Engineer: The starting design is a 90-residue minibinder against a viral hydroxyacid dehydrogenase.

Target sequence: MQFSVLKAKAVELDEFFLEMYVGGKRQFIQATVTPGKWEPQITDRHRTQLAEALGGKPHLVIYDRTNERIFAVQPRFVNSIQPLNSVF

Starting binder: QSPRALKRLRYAAKLLKAAKTMSPELQAMAKQMAQYQADMNEVEEQIEAAEAEGGAGSKKAKRLKRRLKRIRRKFYRLQLKFYIMVKDSQ

Backbone model:
């Protein structure tokens, strides 16, 4: 998926399911770009550290609710992004 | 009611309505998800009350925040499982 498309959709939805393919394995997570009051907050330090680790590659910083971590999603691995109510 | 609490009630109502046309297993999952939404709303109200009484660092507020974290984790896991099961059945 293109970075601009992933970012625009993630901001629009705020909370979403991601289907990703990493190392040939299908993975699903639930994530948000705006963690709630009672969840870990995404800080500038998180963004800087993740950007450095990725060497400037395009990425979206999210709170991964499934694995309880702040995570950098690379658009190239994303197959779909869907709202939490997409199946009903 | 807080905006978050209202959002959870609306989500639960829509989920239960949609689940009426689904398998018995998916209907049971939807009912459990709706119950978790209600439980989270209740615990959040209890946290706010405890913090108003004894402050953010109170033992009661800390216990309730741990309970909220457990309920949220169960809900997110069930919500993802529900999504995958419905998606794969289509």
């Amino acid at each position: 998926m293109q970075f601009s498309v992933l970012k625009a959709k993630a901001v629009e939805l705020d909370e979403f399911f991601l289907e990703m393919y990493v190392g040939g394995k299908r993975q699903f997570i639930q994530a948000t770009v705006t963690p709630g009051k009672w969840e870990p907050q995404i800080t500038d330090r998180h963004r800087t550290q993740l950007a450095e680790a990725l060497g400037g590659k395009p990425h979206l910083v999210i709170y991964d609710r499934t694995n309880e971590r702040i995570f950098a999603v690379q658009p190239r691995f994303v197959n779909s992004i869907q709202p939490l109510n997409s199946v009903f | 009611q807080s905006p978050r609490a209202l959002k959870r009630l609306r989500y639960a109502a829509k989920l239960l309505k949609a689940a009426k046309t689904m398998s018995p297993e998916l209907q049971a999952m939807a009912k459990q998800m709706a119950q978790y939404q209600a439980d989270m709303n209740e615990v959040e109200e209890q946290i706010e009350a405890a913090e108003a009484e004894g402050g953010a660092g109170s033992k009661k507020a800390k216990r309730l925040k741990r309970r909220l974290k457990r309920i949220r984790r169960k809900f997110y896991r069930l919500q993802l499982k529900f999504y995958i099961m419905v998606k794969d059945s289509q």

How does it sit?

Analyst: Binder helix 3 lies across the target's Phe17, Phe28, Gln30 and Arg65. Helix 1 meets the target's tail at Phe88, while helices 2 and 3 flank the target's Trp38. All structures and binding effects here are computational predictions, with no experimental measurement behind them.

Engineer: Binder Lys87 rests against target Phe28. What does K87Y do?

Analyst: It scores far below the starting design. Tyrosine keeps that contact and hydrogen-bonds to target Glu19, but binder Leu80 loses target Ile29 and binder Phe82 loses target Phe88. The ring may unsettle helix 3.

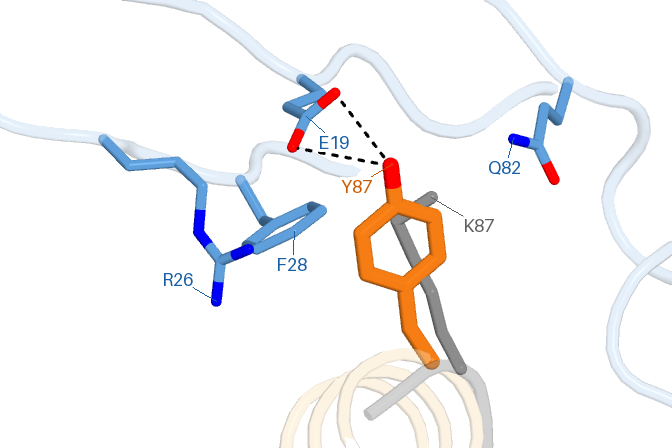
K87Y near target Glu19, Arg26 and Phe28, with the old side chain gray, the new one orange and target residues blue. In every panel, a dashed line is a polar contact in that particular model; some don't hold up in repeat predictions, and the text doesn't count them.

Engineer: Binder Lys14 only grazes target Phe88. How does K14E fare?

Analyst: It scores above the start and becomes the running best. Glutamate lies against Phe88 and hydrogen-bonds to target Asn85. An acid may suit this spot better than lysine, perhaps also easing repulsion within the lysine-rich helix 1.

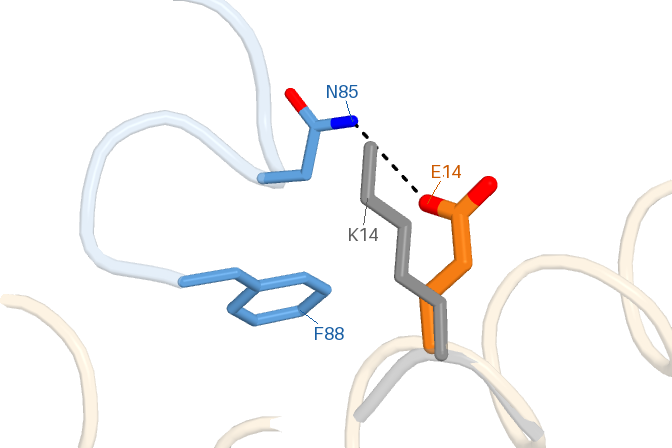
K14E with target Asn85 and Phe88.

Engineer: With K14E carried forward, what about Y83E? Binder Tyr83 sits among target Phe17, Phe28 and Val87.

Analyst: That design falls far below the running best. Glutamate hydrogen-bonds to target Ser86 but loses Phe28. Placing a charge in this greasy patch probably costs more than the bond returns.

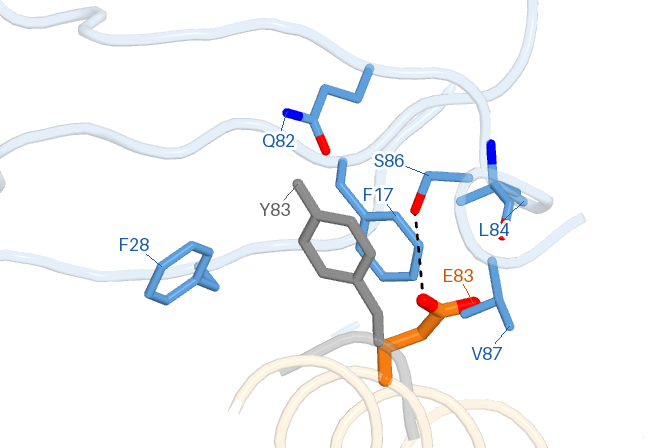
Y83E with target Phe17, Phe28, Ser86 and Val87.

Engineer: L15W enlarges a binder leucine that touches target Phe88.

Analyst: It scores below the running best. Tryptophan keeps Phe88 and reaches target Leu84, hydrogen-bonding to its backbone, but binder Tyr11 loses Phe88. The larger ring may crowd its neighbor.

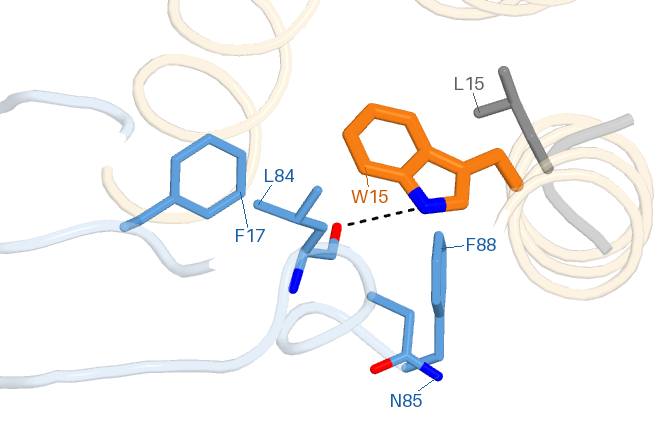
L15W with target Leu84 and Phe88.

Engineer: Binder Tyr11 leans on target Leu84 and Phe88. What happens with Y11E?

Analyst: The design comes in below the running best. Glutamate makes no lasting target contact, so the ring was probably useful cover for those hydrophobic side chains.

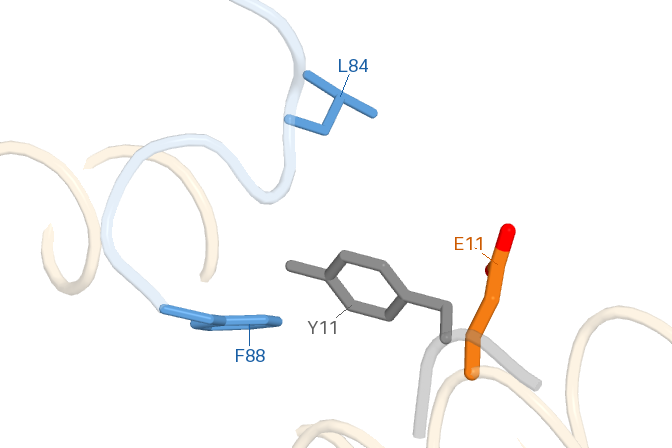
Y11E with target Leu84 and Phe88.

Engineer: And Y76H? Binder Tyr76 lies against target Gln30 and Arg65, hydrogen-bonding to target Glu39 and Arg65.

Analyst: Far below the running best. Histidine still touches Gln30 and Arg65, but the hydrogen bonds disappear. It is likely too short to stand in for tyrosine's hydroxyl.

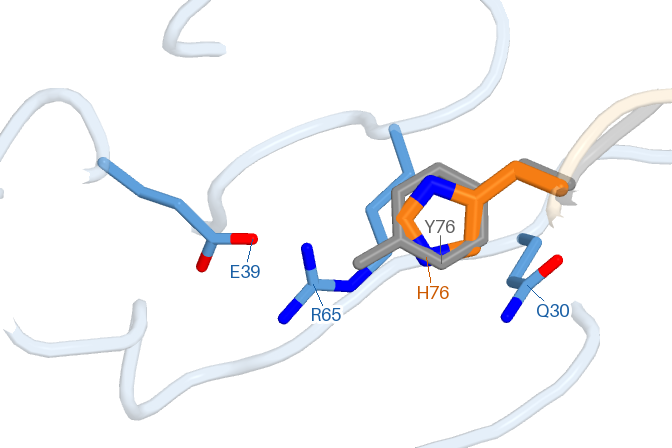
Y76H with target Gln30, Glu39 and Arg65.

Engineer: R72F replaces a binder arginine that hydrogen-bonds to the backbone of target Trp38.

Analyst: It scores level with the running best, which stays. Phenylalanine gives up the bond and rests against target Glu39. Either the bond matters little or the new contact compensates.

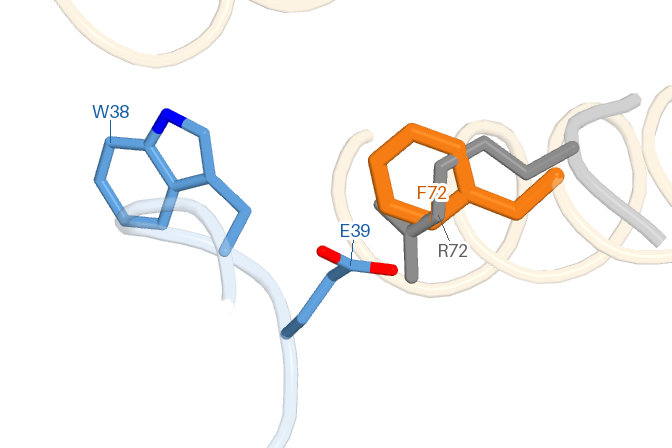
R72F with target Trp38 and Glu39.

Engineer: Binder Leu80 nestles against target Phe17, Phe28 and Ile29. How does L80H do?

Analyst: It lands far below the running best. Histidine hydrogen-bonds to the Phe28 backbone and touches target Thr66, but loses Phe17 and Ile29. A flat, polar ring seems a poor substitute for leucine in this hydrophobic site.

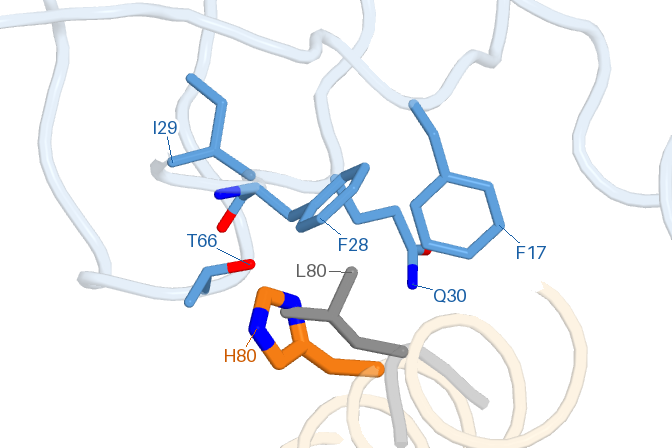
L80H with target Phe17, Phe28, Ile29 and Thr66.

Engineer: Binder Ala18 touches target Phe88. What comes of A18Y?

Analyst: The design scores about even with the running best and is not kept. Tyrosine adds contact with target Val87 and a hydrogen bond to its backbone, while binder Phe82 loses Phe88. The gain and loss may cancel.

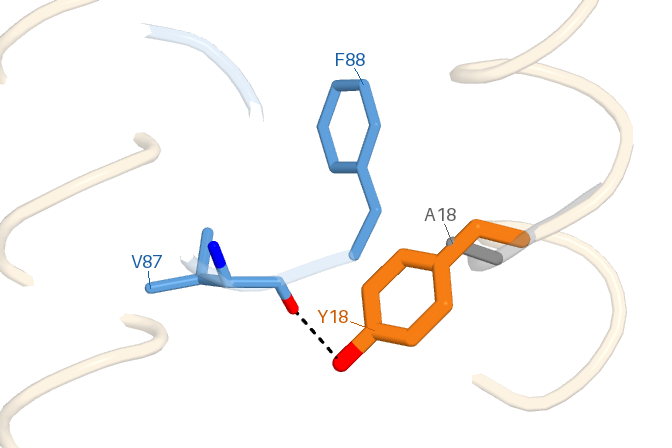
A18Y with target Val87 and Phe88.

Engineer: What about R73S, where the binder arginine forms a salt bridge with target Glu68?

Analyst: It scores about the same, so the running best stands. Serine hydrogen-bonds to Glu68 instead, suggesting that a positive charge is optional here.

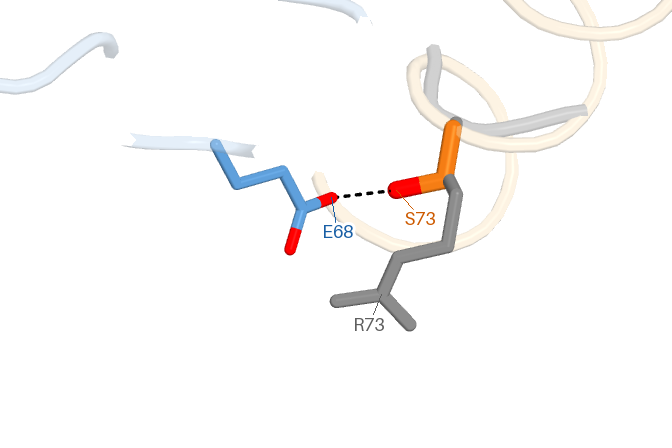
R73S with target Glu68.

Engineer: E14D shortens the binder glutamate that touches target Phe88 and hydrogen-bonds to target Asn85.

Analyst: This one is on a par with the running best, and glutamate stays. Aspartate keeps Phe88 but drops the bond to Asn85. The earlier gain therefore probably owes more to replacing lysine with an acid than to that bond.

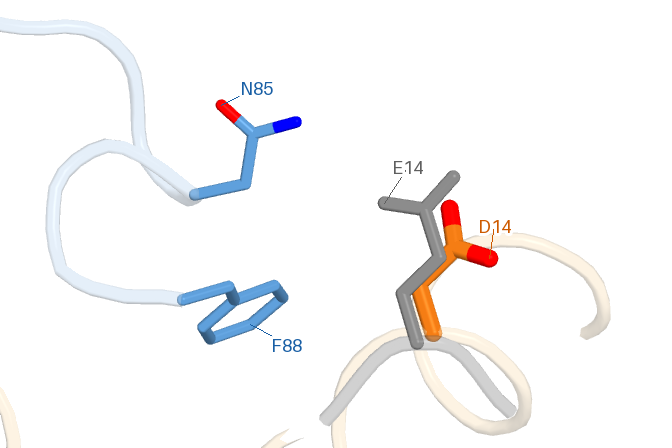
E14D with target Asn85 and Phe88.

Engineer: Binder Phe82 also meets target Phe88. Does F82Y change anything?

Analyst: It scores neither above nor below the running best and is set aside. Tyrosine contacts target Val87 instead, and binder Glu14 loses its bond to target Asn85. Either ring seems acceptable along the tail.

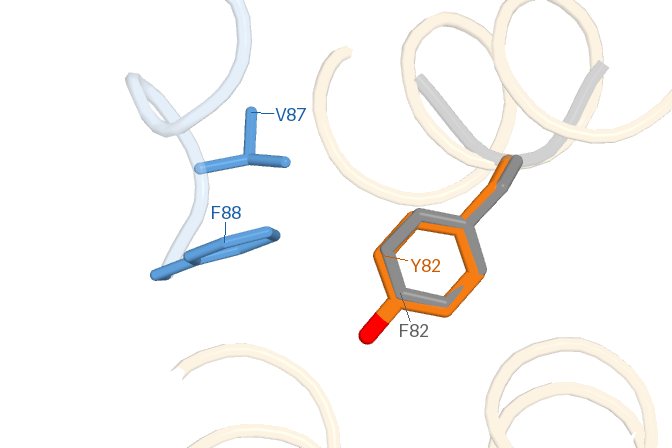
F82Y with target Val87 and Phe88.

Engineer: Back at binder Ala18, beside target Phe88, how is A18V?

Analyst: Level with the running best, so alanine remains. Valine touches Phe88, and binder Phe82 loses it, as with A18Y. Extra bulk here appears to trade one contact for another.

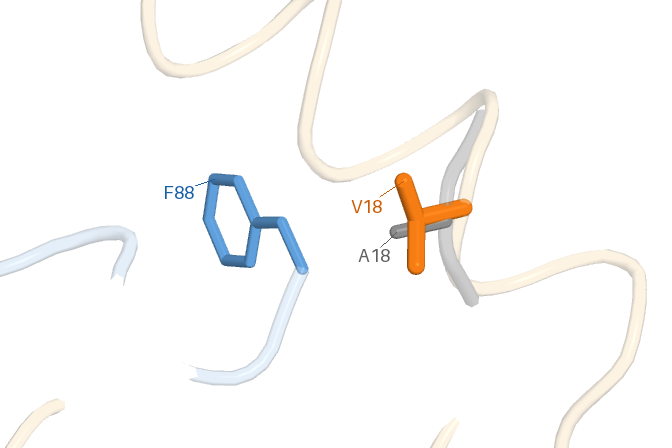
A18V with target Phe88.

Engineer: Binder Gln79 touches target Phe17 and hydrogen-bonds to target Gln30. What does Q79F give?

Analyst: A design scoring far below the running best. Phenylalanine contacts Phe17, Gln30 and target Leu84, but cannot make the hydrogen bond. It may leave the amide of Gln30 covered without a partner, or simply be too bulky.

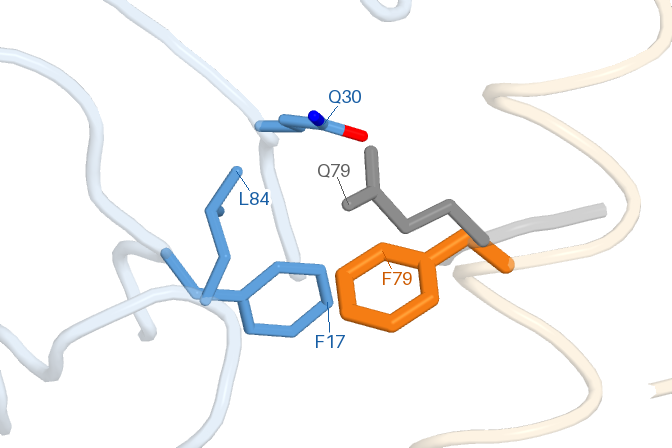
Q79F with target Phe17, Gln30 and Leu84.

Engineer: M40V changes a methionine in binder helix 2 that has no steady contact with the target.

Analyst: It scores above the running best and takes its place, carrying K14E with it. Valine makes no steady contact either, but helix 1 rearranges its contacts. Binder Arg4 gains target Glu15 and Thr32, and binder Lys7 trades its salt bridge with Glu15 for a hydrogen bond to the backbone of target Leu13. Binder Tyr11 and Glu14 lose target Phe88. Altered packing inside the binder could be responsible, though the contacts do not settle it.

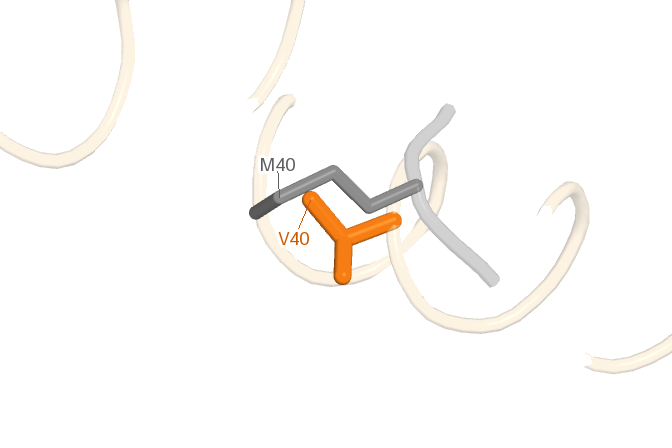
M40V, with no target residue close enough to be drawn.

Engineer: On that background, what about K65L? Binder Lys65 lies along target Trp38.

Analyst: It scores about even with the running best and is not adopted. Leucine keeps the contact, so lysine probably contributes through its carbon chain rather than its charge.

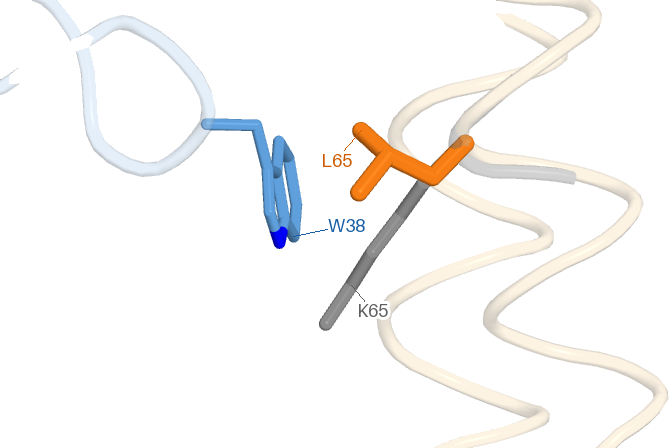
K65L with target Trp38.

Engineer: And K65V, at that same contact with target Trp38?

Analyst: Also level, leaving the running best unchanged. Valine still reaches Trp38, and binder Glu51 gains a hydrogen bond to it and a salt bridge with target Lys37, without clear benefit. The position seems to accept several shapes.

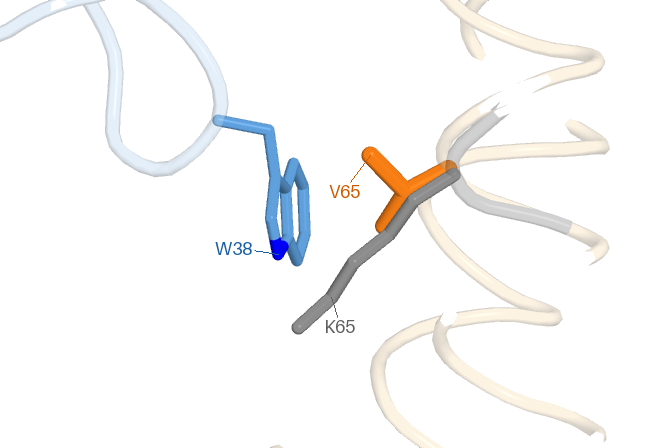
K65V with target Trp38.

Engineer: Which design is best overall?

Analyst: K14E+M40V, which scores above the start and has a confidently predicted interface.

Final binder: QSPRALKRLRYAAELLKAAKTMSPELQAMAKQMAQYQADVNEVEEQIEAAEAEGGAGSKKAKRLKRRLKRIRRKFYRLQLKFYIMVKDSQ

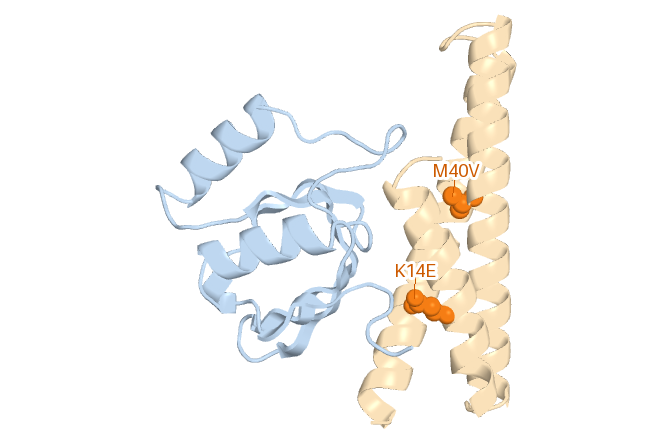
The final complex, with the target pale blue, the binder pale orange and the K14E and M40V side chains as orange spheres.

Engineer: So what does this target want from a binder?

Analyst: The predictions favor a closely matched face on binder helix 3. That means hydrophobic Leu80 and aromatic Tyr83 over the target's Phe17 and Phe28, Tyr76 reaching the target's Glu39 and Arg65, and polar Gln79 paired with the target's Gln30. Along the target's tail, they favor a ring at binder position 11, leucine over tryptophan at 15, and an acid over lysine at 14. Away from the interface, valine is preferred to methionine at 40. Binder positions 18, 65, 72, 73 and 82 tolerate the substitutions tried.

The predictions argue against polar or charged replacements at binder positions 11, 80 and 83, histidine at 76, and aromatic rings at 79 or 87. In these models, a new hydrogen bond does not make up for losing the fit against the target's hydrophobic patch.